Side-chain changes in a nanobody against a Streptococcus GFA family protein

The target is a GFA family protein from Streptococcus, or possibly one domain of it.

Target sequence: MIKGSCLCGKVTYEVTELISPIVFCHCSFCRKASSTAFSANALVDLASFQLLSGQEALVIYESSPRKIRHYCKQCHSQLYHTKADMPGQLTLKLGTIDRCDQDLGKLERKHIHDEQTVPWLYSSKINI

Starting nanobody: EVQLVESGGGLVQPGRSLTLSCAASGSSSDDYVDGWYRQAPGKQRELVAAIYDEYTFYADSVKGRFTISRDNAKNSIYLQMNSLRPEDTALYYCARFRIRRPFLSYWGQGTQVTVSS

Predicted starting complex, target first:
């Protein structure tokens, strides 16, 4: 069981488990959408995702064709995105997790879109 | 309100085919993700296939054997199941998701598929 929320607590959710590797995405869209050096994401089954509160506070932004990002309108936290070419799944933004019973240390981690990695991330003084 | 009614389940021998149908009623919308899920006794419900516009997704266990399709004019969703195996035995559910605001899910009552010799 995984439970999460936006920054202000208006939007809360639960999901059963992550069903993919943890993916660190370096593409510029993900960096700007999260305001981070890279986003941290994983897939969940659409049917296992449940909004517990704050559905009325969700707003959407289509950041590229057929990719829709879902945010809290109050605090602007991105909670998940959906893609038309991945029906039946959603991509959870892992920074929104408050509690997790799944052992995430056992999941594979991978980086994608490494060609767009910011030049200051992998200096000798900064490691992730 | 969306209502989903599955049909086409039954008892079949391994290697045979079945077509499941799901009739949706209520307001039609092009902005739905539709899917087929299955649940075997003592197991969690799992995604079998999903469709949105021209895009499809299949679980690895059914790729190449199952085909999901949708007829928007009839507001119906189909699952063609070929080369059925005993491990495909389950209660099959049709589901419809509105993924824009508000997020909504609708489920049918399920249709039983039993594959045994």
């Amino acid at each position: 069981m995984i439970k999460g929320s936006c920054l202000c607590g208006k939007v809360t959710y639960e999901v059963t488990e992550l069903i993919s590797p943890i993916v660190f995405c370096h593409c510029s869209f993900c960096r700007k959408a999260s305001s981070t050096a890279f986003s941290a994401n994983a897939l969940v089954d659409l049917a296992s995702f449940q909004l517990l509160s704050g559905q009325e506070a969700l707003v959407i932004y289509e950041s590229s064709p057929r990719k829709i990002r879902h945010y809290c309108k109050q605090c602007h936290s991105q909670l998940y995105h959906t893609k038309a070419d991945m029906p039946g799944q959603l991509t959870l933004k892992l920074g929104t997790i408050d509690r997790c019973d799944q052992d995430l240390g056992k999941l594979e981690r991978k980086h994608i879109h490494d060609e767009q990695t910011v030049p200051w991330l992998y200096s000798s003084k900064i490691n992730i | 309100e969306v209502q989903l009614v599955e049909s086409g389940g039954g008892l079949v021998q391994p290697g045979r085919s079945l077509t499941l149908s799901c009739a949706a009623s209520g307001s039609s919308s092009d902005d739905y993700v539709d899917g087929w899920y299955r649940q075997a006794p003592g197991k969690q419900r799992e995604l079998v296939a999903a469709i949105y516009d021209e895009y499809t997704f299949y679980a690895d266990s059914v790729k190449g054997r199952f085909t999901i399709s949708r007829d928007n004019a009839k507001n119906s969703i189909y699952l063609q199941m070929n080369s059925l195996r005993p491990e495909d035995t389950a209660l099959y559910y049709c589901a419809r998701f509105r993924i824009r605001r508000p997020f909504l899910s609708y489920w049918g009552q399920g249709t039983q598929v039993t594959v045994s010799s």

The site on the target includes helix residues L46, A47 and Q55, strand residues such as L51, I68 and T82, and a loop carrying A84, P87 and G88. Numbering runs sequentially along each chain and follows no antibody scheme. All structures and binding outcomes here are computed, and none is measured.

Each variant is made from, and compared with, the best design so far, called the parent. Changed residues always belong to the binder.

Problem: Y52 rests against target A84, F97 meets target L46 and A47, and R101 hydrogen-bonds to the backbone of target L58. What does Y52->A/F97->H/R101->S do?

Solution: The variant ranks worse, and the parent stays. Its position on the target is uncertain, so contacts cannot explain the result or single out one change.

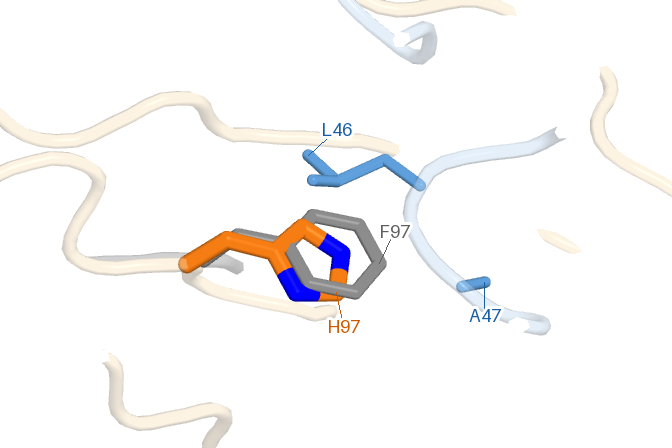
F97->H beside target L46 and A47, with the old side chain gray, the new one orange and target residues blue. Dashes in these pictures mark polar contacts in a single prediction; the discussion ignores those that don't recur across predictions.

Problem: A50 in CDR2 touches target P87, while F97 in CDR3 covers target L46 and A47. How does A50->M/F97->M fare?

Solution: Computed binding goes down sharply, and the variant is dropped. No reliable pose emerges. Methionine might crowd the space at 50 or poorly replace the flat ring at 97.

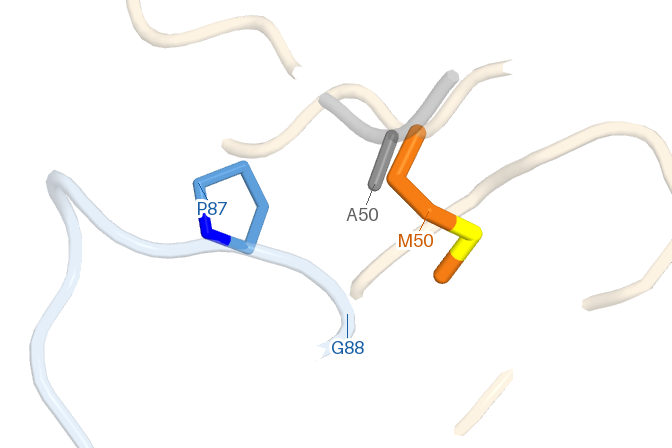
A50->M with target P87 and G88.

Problem: I51 in CDR2 only grazes target P87. What follows from I51->V?

Solution: The ranking is about the same, and the parent is retained. Valine also just brushes P87, suggesting that the missing carbon matters little.

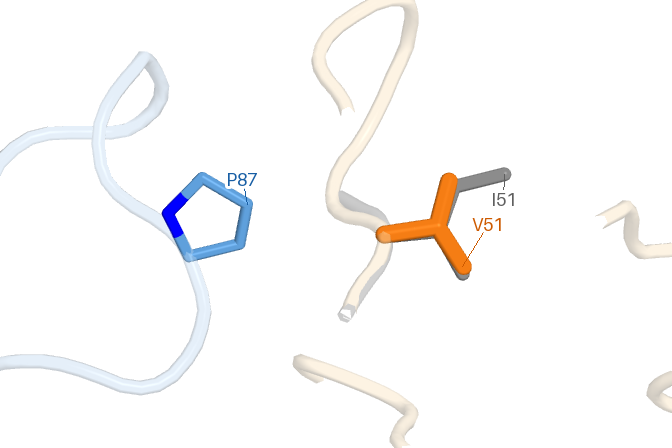
I51->V near target P87.

Problem: In CDR3, F97 contacts target L46 and A47, R100 lies along target I60 and I68, and L104 skims target Q55. What about F97->G/R100->N/L104->A?

Solution: The predicted effect is strongly negative, so none is kept. The binder cannot be placed with confidence. All three side chains shrink, which plausibly removes too much nonpolar surface.

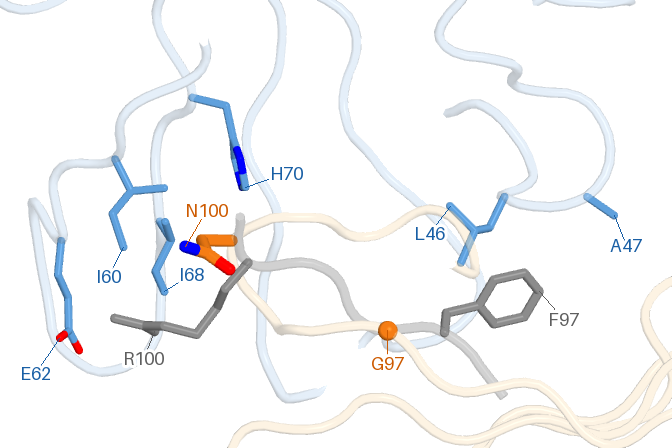
R100->N and F97->G with target L46, A47, I60 and I68.

Problem: V33 in CDR1 touches both L46 and P87 of the target. What happens with V33->P?

Solution: Computed binding holds roughly steady, and valine stays. Proline scarcely reaches L46 and binder F57 leaves P87, but the backbone of binder I99 gains a hydrogen bond to target H70. These shifts may cancel.

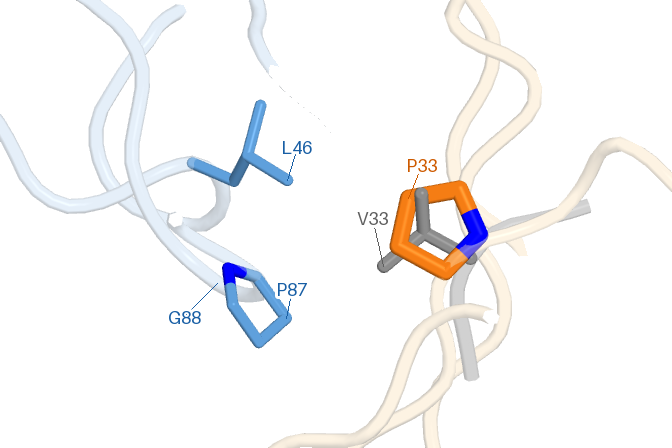
V33->P with target L46, P87 and G88.

Problem: Y55 lies against target A84 and D85, T56 brushes target P87, and R101 bonds to the backbone of target L58. How does Y55->L/T56->I/R101->S compare?

Solution: It ranks far worse and is discarded. Without a dependable structure, the lost ring and the lost arginine are only possible causes.

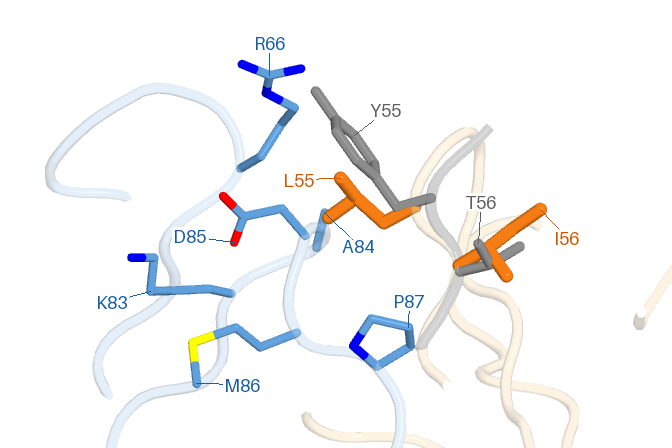
Y55->L and T56->I laid onto the parent's pose, near target A84, D85 and P87.

Problem: F57 in CDR2 sits on target P87, and F97 on target L46 and A47. What comes of F57->M/F97->R?

Solution: The modelled interface deteriorates badly, leaving the parent in place. The pose is uncertain, though a charged arginine would be expected to suit the nonpolar L46 and A47 poorly.

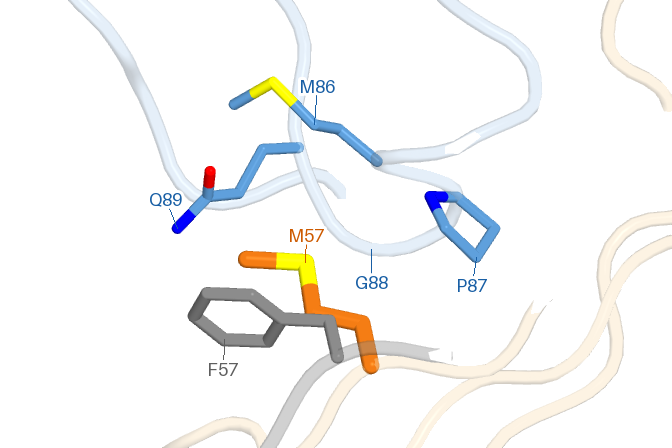
F57->M beside target M86, P87, G88 and Q89.

Problem: Y52 meets target A84, and I99 in CDR3 meets target L46 and T82. What is the effect of Y52->L/I99->L?

Solution: The predicted effect is about neutral, and neither change is adopted. Each leucine keeps its predecessor's partners, so similar nonpolar contact apparently suffices in this parent.

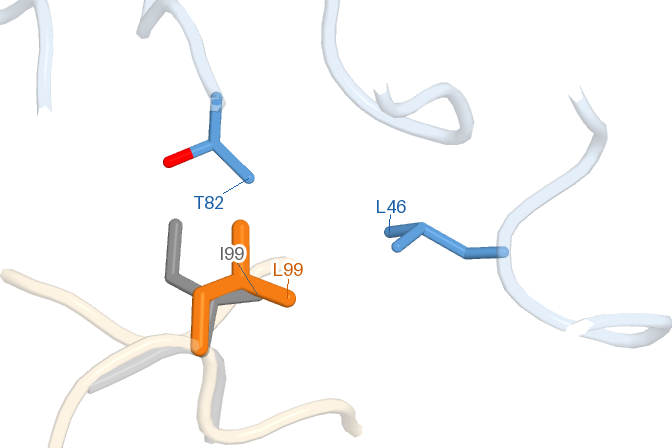
I99->L with target L46 and T82.

Problem: D30 in CDR1 has no lasting contact with the target, and F57 rests on target P87. Where does D30->S/F57->W lead?

Solution: Computed binding goes up, and this variant becomes the parent. W57 spans target P87 and Q89, and binder Y52 now touches P87 too. With S30 still lacking a steady partner, the broader ring is the likelier cause, although it is not tested alone.

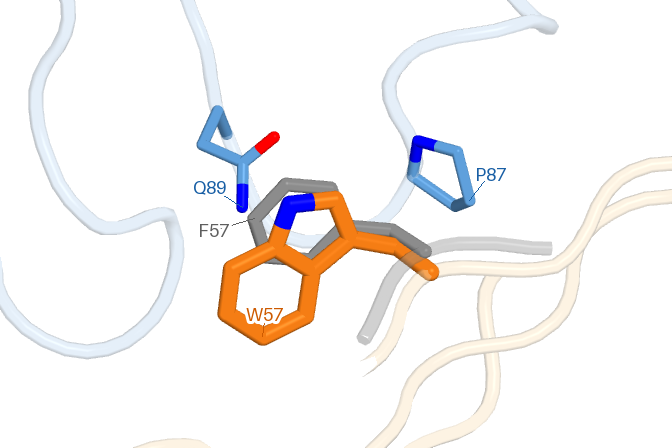
F57->W with target P87 and Q89.

Problem: In this parent, F103 in CDR3 contacts target L46 and F49, and its backbone hydrogen-bonds to target Q55. What does F103->Y bring?

Solution: The modelled interface improves, and Y103 is carried forward. It lies against target F49, L51, Q55 and L58, while binder P102 gains target L46, H70 and Y80. Binder Y52 loses target P87. Tyrosine keeps the ring and adds a polar tip, which seems to seat this stretch of CDR3 more fully on a largely nonpolar patch.

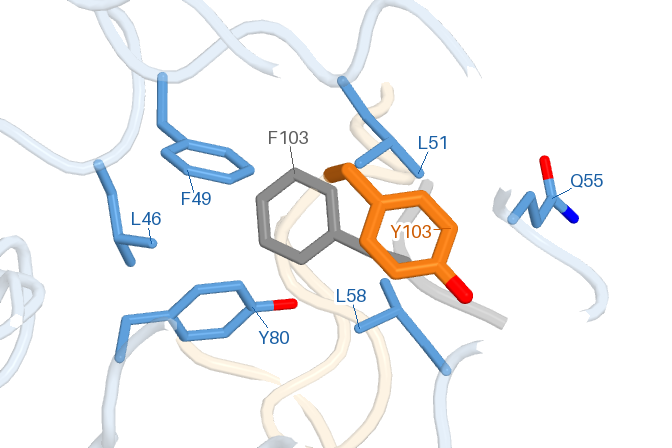
F103->Y among target F49, L51, Q55 and L58.

Problem: F97 presses on the target helix at L46 and A47. How does F97->Y turn out?

Solution: The variant ranks worse, so phenylalanine stays. Y97 keeps L46, leaves A47 and hydrogen-bonds to the backbone of target G88. Binder I99 gains target R66 and H70, but binder Y37 loses its hydrogen bond to target D45, and binder W57 loses target Q89. Accommodating the hydroxyl may shift the binder away from more useful contacts.

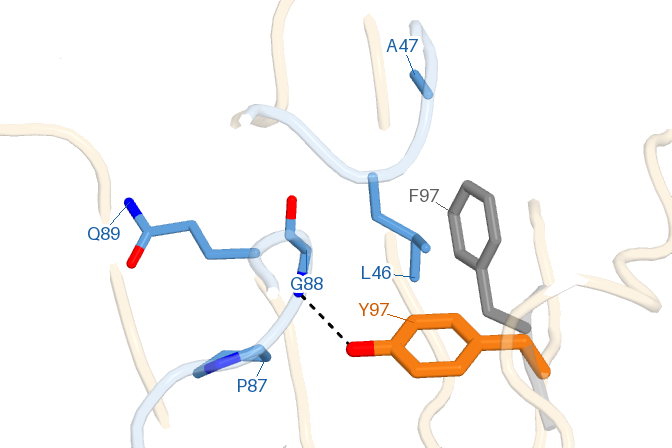
F97->Y with target L46, A47 and G88.

Problem: V33 touches target L46 and P87, and Y52 touches target A84. I99 now contacts target I68 and makes a backbone hydrogen bond to target T82. What results from V33->I/Y52->A/I99->L?

Solution: Computed binding goes down steeply, and the parent stands. I33 keeps the same partners, A52 meets P87, and L99 lies on L46 and T82 without the hydrogen bond. Despite new hydrogen bonds elsewhere, two salt bridges vanish: binder D53 to target R66, and binder R100 to target E62. Those losses may account for the drop.

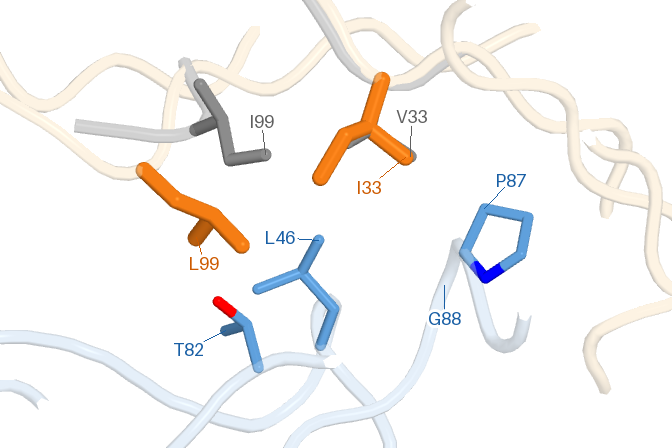
I99->L and V33->I, with the parent laid onto the new pose, near target L46, T82 and P87.

Problem: I51 grazes target P87, P102 nestles against target L46, H70, Y80 and T82, and Y103 covers target F49, L51, Q55 and L58. What about I51->V/P102->I/Y103->S?

Solution: The predicted effect is negative, and the variant is set aside. V51 remains marginal, and I102 meets target L46, F49, Y80 and L90. S103 keeps L51 and hydrogen-bonds to Q55, but gives up F49 and L58. Serine probably cannot replace the ring's coverage, and removing proline may loosen the loop.

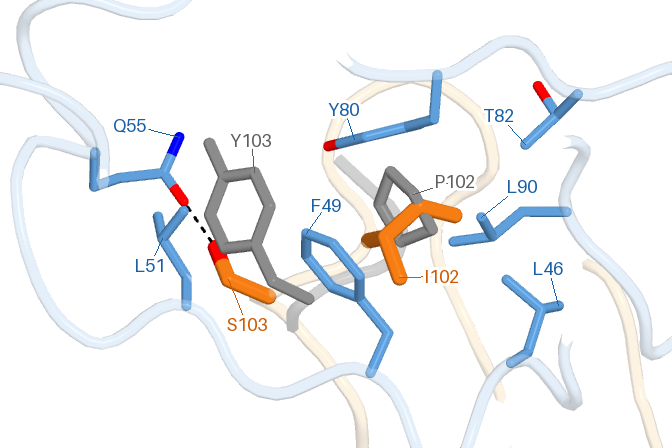
P102->I and Y103->S with target F49, L51, Q55 and Y80.

Problem: V33 contacts target L46 and P87, and A50 also meets P87. R100 runs along target I60 and I68 and forms a salt bridge with target E62. How does V33->Q/A50->V/R100->W fare?

Solution: It ranks far worse and goes no further. Q33 trades L46 for a hydrogen bond to the backbone of target G88, which V50 also touches. W100 keeps both isoleucines but cannot pair with the charge of E62, and binder P102 loses target Y80. The missing salt bridge is one plausible cause among several.

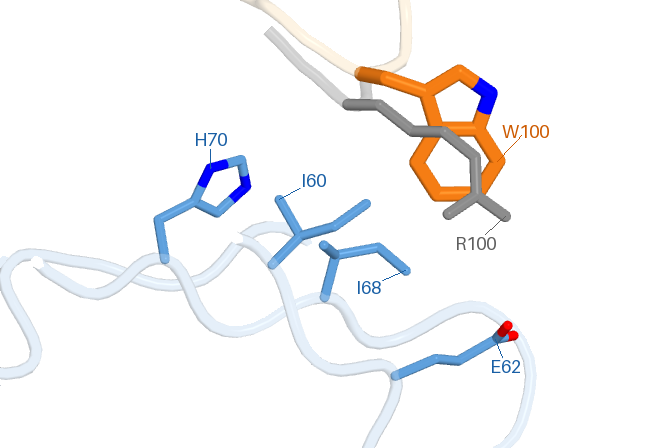
R100->W with target I60, E62, I68 and H70.

Problem: The ring of F97 lies on target L46 and A47. What happens with F97->L?

Solution: The modelled interface deteriorates markedly, and F97 remains. Leucine touches the same residues, so the contacts alone do not explain this. The breadth and flatness of the ring may be what counts.

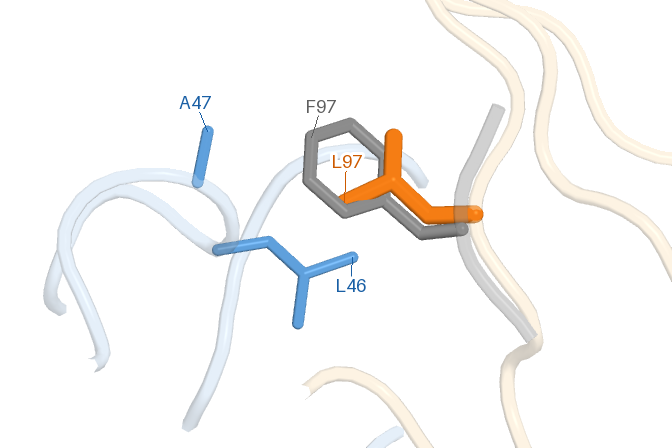
F97->L beside target L46 and A47.

Problem: Y52 leans on target A84, while I99 touches target I68 and bonds through its backbone to target T82. What does Y52->D/I99->L do?

Solution: Computed binding goes down a long way, and the parent is unchanged. There is no trustworthy pose to inspect. A charge beside nonpolar A84 may be costly, and leucine at 99 may suit this parent less than the starting design.

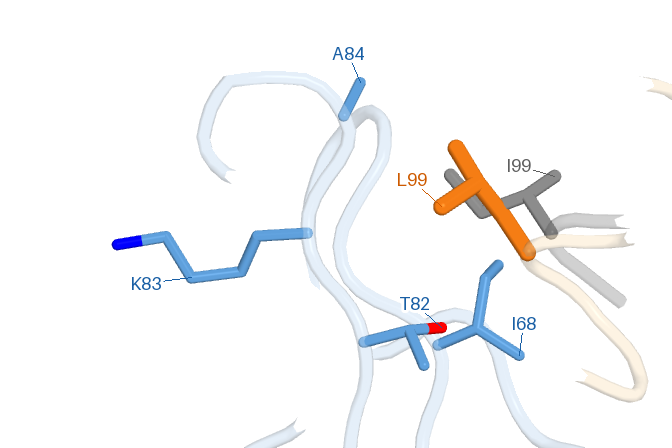
I99->L with target I68, T82, K83 and A84.

Problem: Y55 covers target A84, D85 and P87. I99 engages target I68 and T82, and R100 engages target I60, I68 and E62. How does Y55->W/I99->R/R100->N compare?

Solution: It ranks about level with the parent, which is kept. W55 exchanges P87 for target R66, R99 retains only I68, and N100 only I60. The larger ring might offset the lost polar bonds, or the E62 salt bridge may be dispensable here.

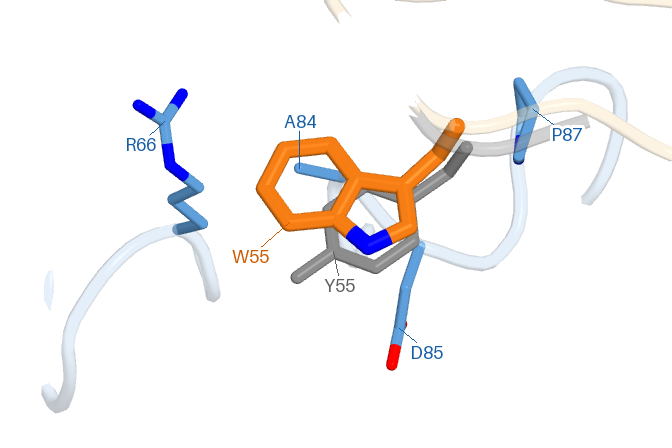
Y55->W with target R66, A84, D85 and P87.

Problem: Y32 in CDR1 has no steady partner, V33 meets target L46 and P87, and Y52 meets target A84. What follows from Y32->D/V33->I/Y52->A?

Solution: The predicted effect is positive, and the variant becomes the parent. I33 and A52 keep those partners, and D32 makes no lasting contact. Target R66 gains a salt bridge with binder D31 and a hydrogen bond with the backbone of binder S30. Binder I99 adds target K83, while binder Y37 keeps only its hydrogen bond at target D45.

The same changes at 33 and 52 rank far worse when paired with I99->L instead, so their effect appears to depend on context. Adding D32, keeping I99, or both may help CDR1 reach R66.

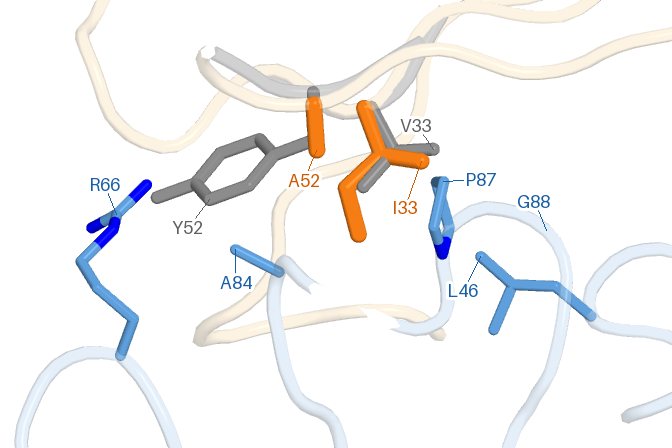
V33->I and Y52->A with target L46, R66, A84 and P87.

This last variant is the best overall and ranks far better than the start. It carries D30->S/Y32->D/V33->I/Y52->A/F57->W/F103->Y, and its interface is predicted with confidence.

Final sequence: EVQLVESGGGLVQPGRSLTLSCAASGSSSSDDIDGWYRQAPGKQRELVAAIADEYTWYADSVKGRFTISRDNAKNSIYLQMNSLRPEDTALYYCARFRIRRPYLSYWGQGTQVTVSS

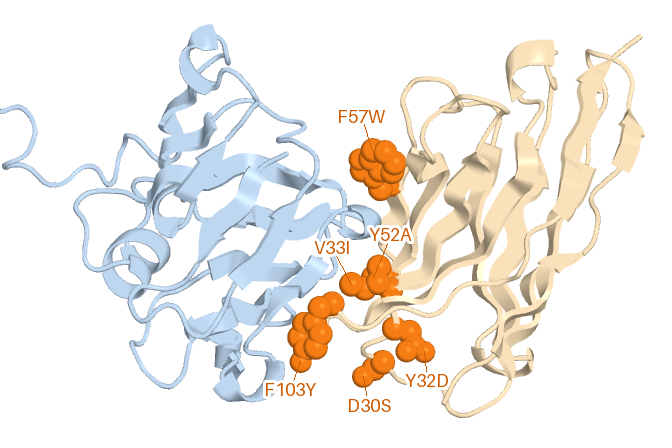
The final complex, with the target pale blue, the binder pale orange and side chains that differ from the start as orange spheres.

The predictions favor aromatic rings on three target patches. Binder position 97 prefers phenylalanine over tyrosine or leucine against target L46 and A47. Position 103 prefers tyrosine over phenylalanine against target F49, L51, Q55 and L58. Single changes support both preferences. Tryptophan at 57 appears to suit target P87 and Q89, though it arrives with another change.

Around these rings, the favored binder has nonpolar side chains at 33, 50 and 52, isoleucine at 99 beside target T82, and proline at 102 against target H70 and Y80. Its acidic D31 and D53 pair with target R66, its R100 with target E62, and its framework Y37 hydrogen-bonds to target D45.

The predictions argue most consistently against replacing binder F97, since every variant that does so ranks worse. More tentatively, they disfavor serine at 103, aspartate at 52, and trading established nonpolar contact for a new hydrogen bond.